Researcher: The target is thioredoxin TrxA from Jimgerdemannia flammicorona: MASLATARAGWLAARSNAVIGYDKSFTFPKPTTKQLNMPLQRPVNLDEFNELINGDKLVVVDFFATWCGPCQVISPKFEGFSNEEDYSNVIFVKIDVDEVQDVSEAMNIRAMPTFLAFRNGQRLGEVVGANVAKLQDLIKSNL

The starting nanobody, numbered sequentially rather than by an antibody scheme, is: EVQLVESGGGVVQPGGSLRLSCVASRIKVKKSSNAWYRQTPGNQRDWLATIWRGGFQMYADSVKGRFTVSRDNAKNTVYLQMNSLRPEDTALYYCRDSPTGYWGQGTLVTVSS

A model of the two together, with the target as the first chain:
Amino acid sequence: MASLATARAGWLAARSNAVIGYDKSFTFPKPTTKQLNMPLQRPVNLDEFNELINGDKLVVVDFFATWCGPCQVISPKFEGFSNEEDYSNVIFVKIDVDEVQDVSEAMNIRAMPTFLAFRNGQRLGEVVGANVAKLQDLIKSNL
Amino acid sequence: EVQLVESGGGVVQPGGSLRLSCVASRIKVKKSSNAWYRQTPGNQRDWLATIWRGGFQMYADSVKGRFTVSRDNAKNTVYLQMNSLRPEDTALYYCRDSPTGYWGQGTLVTVSS
Repeated sequence: MASLATARAGWLAARSNAVIGYDKSFTFPKPTTKQLNMPLQRPVNLDEFNELINGDKLVVVDFFATWCGPCQVISPKFEGFSNEEDYSNVIFVKIDVDEVQDVSEAMNIRAMPTFLAFRNGQRLGEVVGANVAKLQDLIKSNL
Repeated sequence: EVQLVESGGGVVQPGGSLRLSCVASRIKVKKSSNAWYRQTPGNQRDWLATIWRGGFQMYADSVKGRFTVSRDNAKNTVYLQMNSLRPEDTALYYCRDSPTGYWGQGTLVTVSS
């Protein structure tokens, strides 16, 4: 768990939950290429979660806890993937298992971090533990 | 308490179009996620589309390409534009505020020749 003092950089990384407001449409107004990055999503209950995973886009979910050290280590990588142009059509979701218990219970989450991938309501794969290479493989193999 | 009032339902021929409206009270649609569902007799409500905080949209496969969800933040209203309507689209259509779980009363759409 990031503390204020110890994790000045990590606290900044943990505080980059607030960076959701940074959703990098760097480009407002987009003019641009119309490449739009999906914002990092933080559904608040099972209804919002189900609406996300039942759509036609790849959804990759990070189940974490604030007291989970390995979760804090991998979180910046997960958030970094959410900003990559190659993954601009992927929906990245974070679920705090203590705050959104209906989702973590419904998904039978038993260890943190756990990453799940979905499309069209189908569970496409799982990574248990803070393994960046396996997480990246989960994303790439389901694009 | 959140209130959602749907309107715009009616009778339309196959291939036709309708736009449904959902006027919200006690929430700001800009800061919420709002969904459209539909229900036929004897069945559970089926999710159709959601518009998220920030304007990002998701659709069920069954309506993608034919239906469009949108909103007007100034009017605090969410819309469902339905094109290329088919008889199987006949249903009671509901607006939902997904974070709070509140439903509207529904508006009936009938697609018949």

Modeller: All structures and outcomes here are computed, not measured, so real binding may differ.

Researcher: The first candidate makes Phe56→Met, Met58→Asn and Tyr59→Phe in the binder's CDR2. What happens to complex formation?

Modeller: It is predicted to be favoured, so this becomes the template that further edits build on. Met56 keeps the old ring's contacts with target Met38, Gln41 and Ile91, but loses Leu52. Asn58 trades methionine's packing against target Leu52, Gly55 and Ile91 for hydrogen bonds to the backbone of Glu51 and Leu52. Position 59 stays peripheral, while binder Arg53 gains a hydrogen bond to target Arg42's backbone. An amide plausibly suits exposed backbone, though the three edits can't be separated.

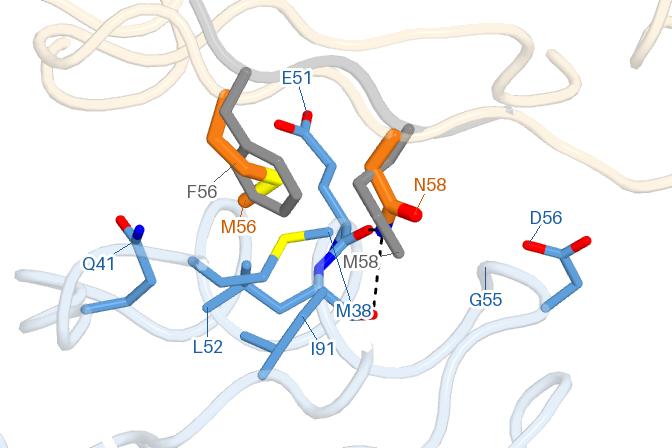
Phe56→Met and Met58→Asn, with old side chains gray, new ones orange, and target residues including Met38, Glu51, Leu52 and Ile91 blue. The close-ups each come from a single predicted structure, whose polar contacts are dashed; the text follows the consensus of the predictions, so the two can differ.

Researcher: Is Phe59→Ile a tighter or looser binder than the template?

Modeller: Neither; predicted affinity is about the same, and Phe59 stays. Both side chains only graze target Gly55 and Asp56, so the ring probably adds little. Binder Trp52 loses contact with target Pro43, and binder Arg53 its backbone hydrogen bond, at no evident cost.

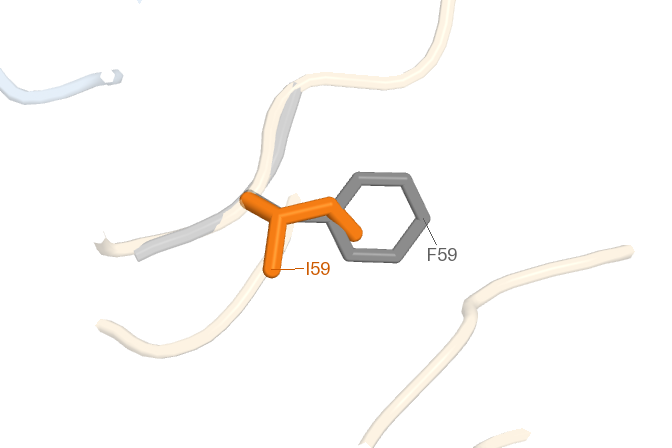
Phe59→Ile, with no target residue close enough to be drawn.

Researcher: With Arg53→Asn in CDR2, does the binder hold on as well?

Modeller: No, it is predicted to hold on far less well, and we keep Arg53. The arginine forms a salt bridge with target Glu48 and reaches Arg42's backbone. Asparagine is shorter and neutral, so lost reach and charge are likely causes, but the candidate has no reliable placement to inspect.

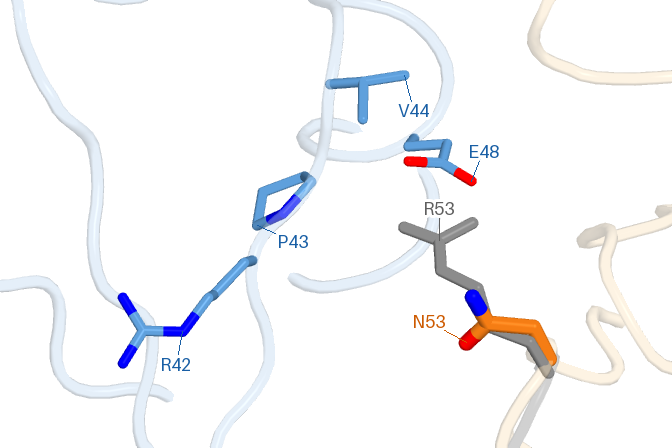
Arg53→Asn laid onto the template's pose, near target Arg42, Pro43, Val44 and Glu48.

Researcher: Is Trp52→Phe, next door, affinity-enhancing or affinity-reducing?

Modeller: It is expected to be enhancing, and joins the template. Tryptophan lies against target Pro43, Glu48 and Leu52, whereas phenylalanine meets Glu51 and Leu52. Binder Ser33 and Thr50 now nestle against target Glu48 and Glu51 respectively, although binder Arg53 loses its backbone bond and Pro99 its contact with Glu48. The smaller ring may let its neighbours settle against this target helix.

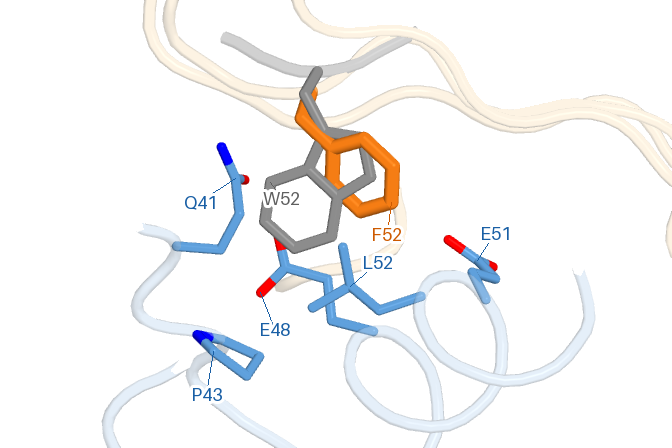
Trp52→Phe beside target Pro43, Glu48, Glu51 and Leu52.

Researcher: Is Phe52→Ser with Ser98→Phe in CDR3 better, worse or the same?

Modeller: Far worse in the prediction, with no dependable binding arrangement, so neither is kept. Serine at 52 offers little hydrophobic cover for target Leu52. Phenylalanine at 98 adds bulk and removes the hydroxyl that bonds to target Glu51. Either could be responsible.

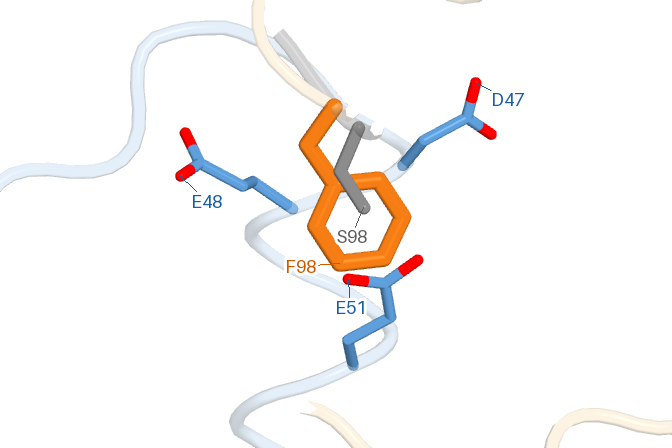
Ser98→Phe laid onto the template's pose, near target Asp47, Glu48 and Glu51.

Researcher: How do Met56→Val, Arg96→Ile and Ser98→Gly affect complex formation?

Modeller: It is predicted to be strongly disfavoured, and the template stands. Valine has less reach toward target Met38, Gln41 and Ile91. In CDR3, isoleucine can't replace Arg96's salt bridge to target Asp47, nor glycine the side-chain bond to Glu51. With the complex so uncertain, I can't apportion blame.

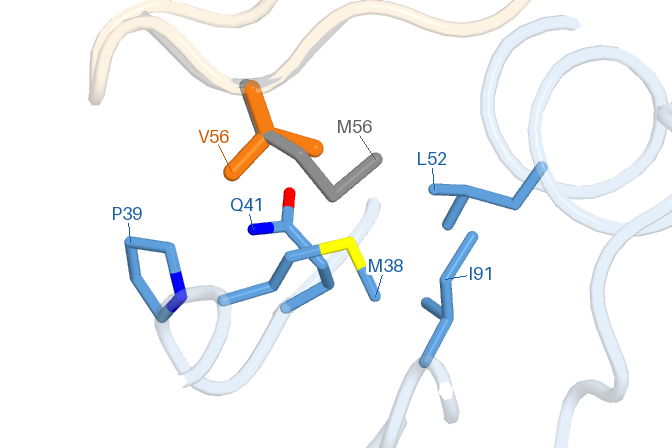
Met56→Val laid onto the template's pose, near target Met38, Gln41, Leu52 and Ile91.

Researcher: Is the reversion Phe59→Tyr tighter or looser?

Modeller: Neither, by the prediction, so Phe59 remains. With or without the hydroxyl, the residue just brushes target Gly55 and Asp56. That suggests the first candidate's gain comes from position 56, 58 or both.

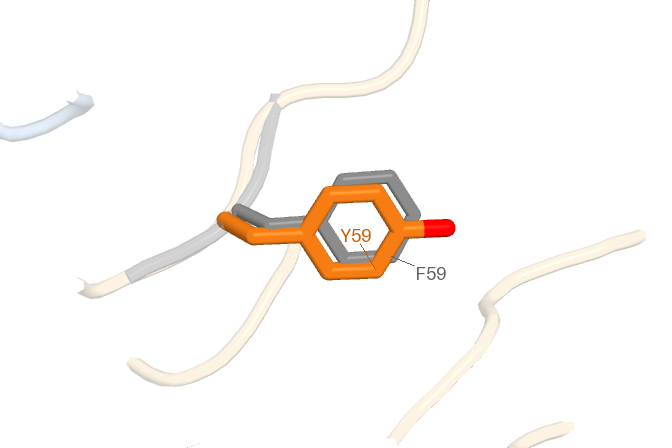
Phe59→Tyr, with no target residue near enough to show.

Researcher: Does Phe52→Leu hold onto the target as well as before?

Modeller: Yes, about as well in the model, and the template keeps Phe52. Leucine retains target Leu52 and swaps Glu51 for Gln41 and Ile91. Binder Ser33 lets go of target Glu48, but the binder gains contacts elsewhere, including Tyr37 against target Glu51 and Met56 against target Lys57. Position 52 apparently needs no aromatic ring.

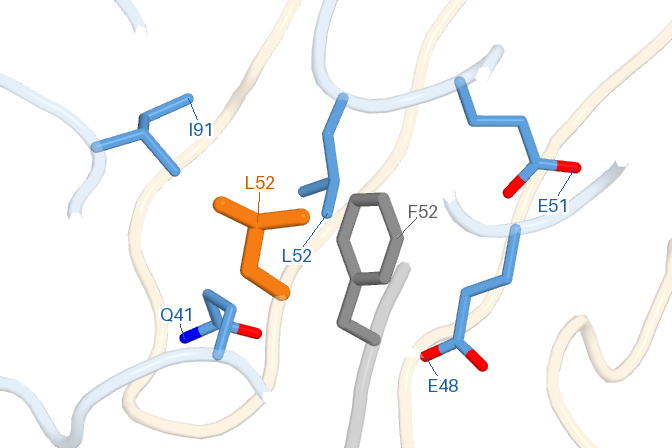
Phe52→Leu among target Gln41, Glu48, Glu51, Leu52 and Ile91.

Researcher: Would Pro99→Glu in CDR3 enhance or reduce affinity?

Modeller: It is expected to do neither, and isn't adopted. The backbone hydrogen bond to target Asn45 survives. Glutamate adds contact with target Val44 but puts negative charge near Glu48, and those effects may cancel.

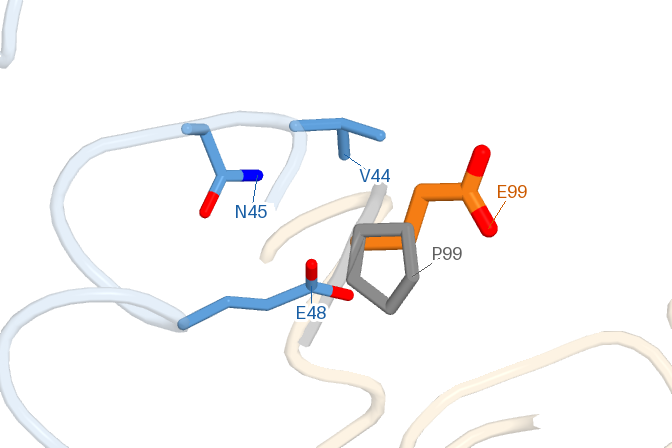
Pro99→Glu beside target Val44, Asn45 and Glu48.

Researcher: How does Ser33→Arg in CDR1 with Arg96→Ala compare?

Modeller: It is predicted to be far worse, with no trustworthy placement, and both are dropped. Ser33 fits against target Glu48 and hydrogen-bonds to it; arginine has a complementary charge but may be too large there. Alanine also removes the salt bridge to target Asp47, so the cause is ambiguous.

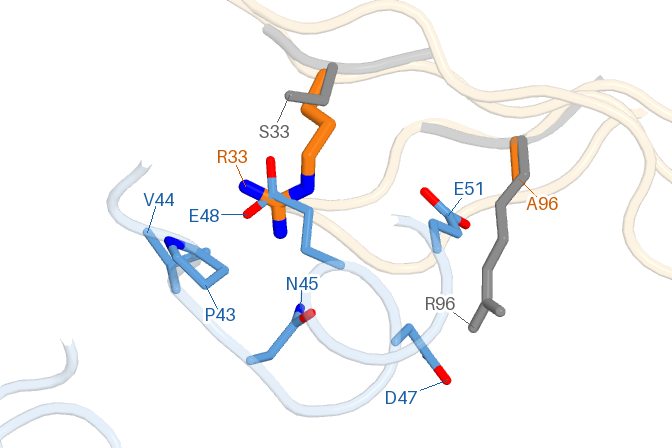
Ser33→Arg and Arg96→Ala laid onto the template's pose, near target Asp47, Glu48 and Glu51.

Researcher: What do Ser33→Arg, Arg53→Leu and Asn58→Ser do to complex formation?

Modeller: It is predicted to be strongly disfavoured, so none carries forward. The binder shifts position. Arg33 forms a salt bridge with target Glu48 and contacts Gln41 and Leu52, but Leu53 gives up its own bridge to Glu48 and rests against Pro39. Ser58 lacks asparagine's backbone bonds, and binder Thr50 and Phe52 lose target Glu51. The new bridge seemingly can't repay those losses.

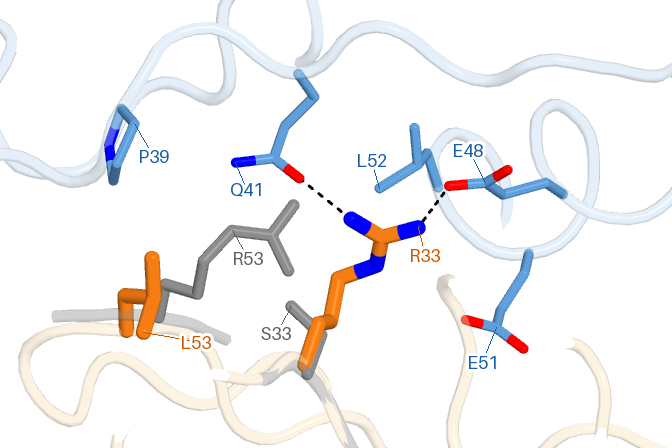
Ser33→Arg and Arg53→Leu, with the old binder laid onto the new pose, near target Pro39, Gln41, Glu48 and Leu52.

Researcher: Is Pro99→Arg with Thr100→Asn tighter or looser?

Modeller: Tighter, as modelled, and both enter the template. Arg99 keeps the backbone bond to target Asn45, lies along Val44 and Glu48, and forms a salt bridge with Glu48, which binder Arg53 relinquishes. Binder Tyr37 also presses against target Glu51. Position 100 makes no lasting contact before or after, so Arg99 is the likelier contributor, though it isn't tested alone. Glutamate also reaches Val44 without a gain, which hints that the charge matters.

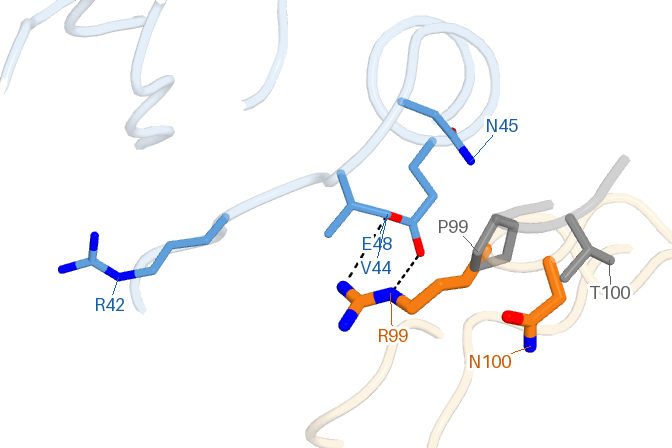
Pro99→Arg and Thr100→Asn near target Arg42, Val44, Asn45 and Glu48.

Researcher: Does Ser33→Pro hold on as well?

Modeller: No, it is predicted to hold on less well, so Ser33 stays. Proline still touches target Glu48 but can't donate a hydrogen bond, and it constrains the backbone. Binder Trp47 loses target Gly55, while binder Gln57 gains a backbone bond to target Lys57. The missing bond to Glu48 may contribute, but Phe52→Leu loses it without penalty, so it is probably not the whole explanation.

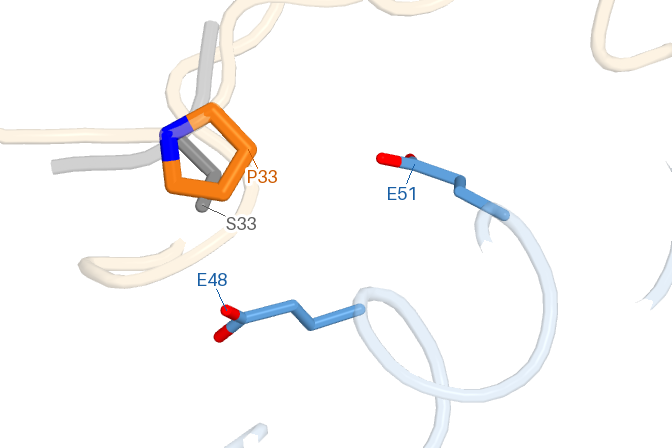
Ser33→Pro beside target Glu48 and Glu51.

Researcher: Are Asn58→Ser, Arg96→Lys and Ser98→Arg together enhancing or reducing?

Modeller: They are expected to be strongly reducing, and the template is unchanged. No convincing complex emerges. Serine may be too short for Asn58's bonds to the target backbone, lysine may not reproduce Arg96's pairing with target Asp47, and arginine may crowd the spot where Ser98 meets target Glu51. Extra positive charge alone seems insufficient, even on this acidic surface.

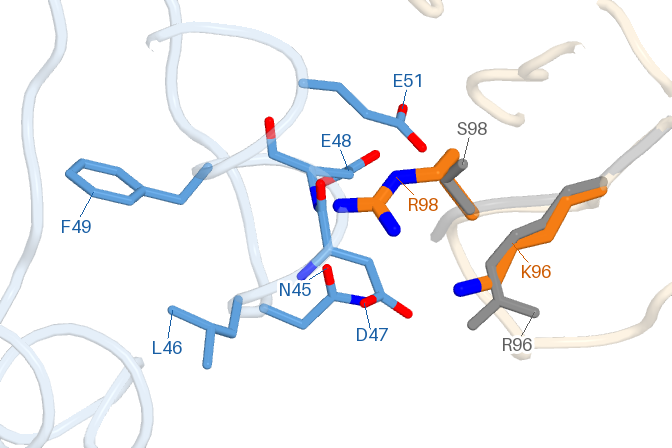
Ser98→Arg and Arg96→Lys laid onto the template's pose, near target Asn45, Asp47, Glu48 and Glu51.

Researcher: Is Val29→Leu with Asn58→Met and Arg99→Lys better, worse or the same?

Modeller: Worse, by the prediction, so none is retained. Position 29 in CDR1 has no persistent target contact either way. Met58 replaces the backbone hydrogen bonds with packing against target Leu52, Gly55, Lys57 and Ile91. Lys99 keeps only the backbone bond to target Asn45, and binder Arg53 resumes the bridge to Glu48. The losses at 58 and 99 are both plausible causes.

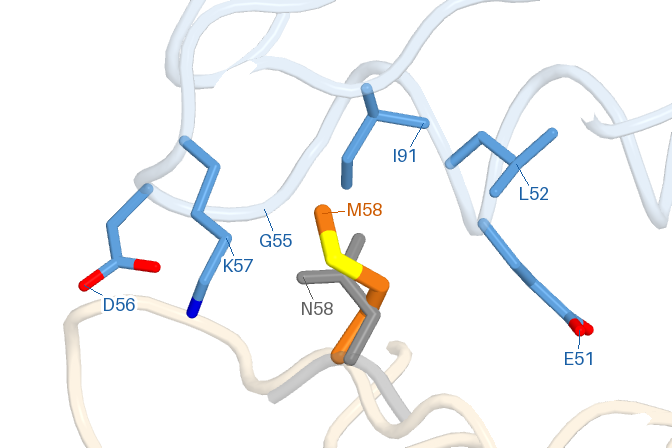
Asn58→Met near target Glu51, Leu52, Gly55, Lys57 and Ile91.

Researcher: Which design is best overall?

Modeller: The current template, carrying Trp52→Phe, Phe56→Met, Met58→Asn, Tyr59→Phe, Pro99→Arg and Thr100→Asn. It is predicted to bind far better than the start, with a confidently modelled interface: EVQLVESGGGVVQPGGSLRLSCVASRIKVKKSSNAWYRQTPGNQRDWLATIFRGGMQNFADSVKGRFTVSRDNAKNTVYLQMNSLRPEDTALYYCRDSRNGYWGQGTLVTVSS

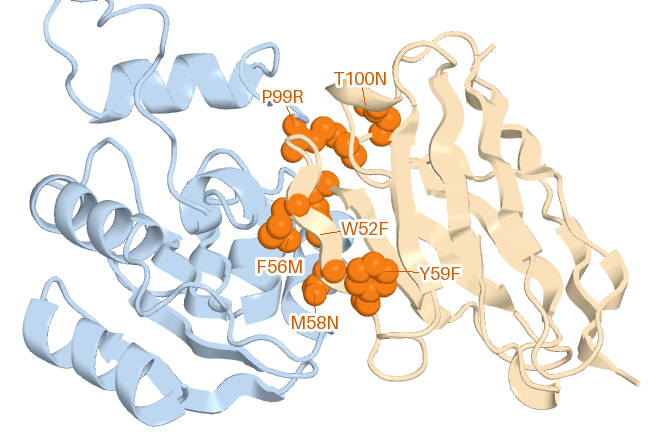
The whole final complex, target pale blue and binder pale orange, with side chains that differ from the start as orange spheres.

Researcher: What does this target want from a binder?

Modeller: The predictions favour well-placed partners for its acidic helix. Binder Arg96 pairs with target Asp47, Arg99 and Ser33 engage Glu48, and the hydroxyls of Tyr37, Thr50 and Ser98 meet Glu51. The backbone at 98 and 99 holds target Asn45, and Asn58 bonds to the backbone of Glu51 and Leu52.

They also favour a medium-sized hydrophobic residue at binder position 52, phenylalanine or leucine, against target Leu52, with Met56 covering target Met38, Gln41 and Ile91. Framework Trp47 lies against target Glu51, Asn54 and Gly55, and Lys64 pairs with target Asp56, though neither is varied. Position 59 tolerates each residue tried.

Avoid proline at 33, and be wary of replacing Arg53, although its salt bridge is absent from the final complex. Every candidate that changes Arg96 or Ser98, or puts arginine at 33, is predicted to fare far worse, but those edits always come with others, so their individual costs remain uncertain.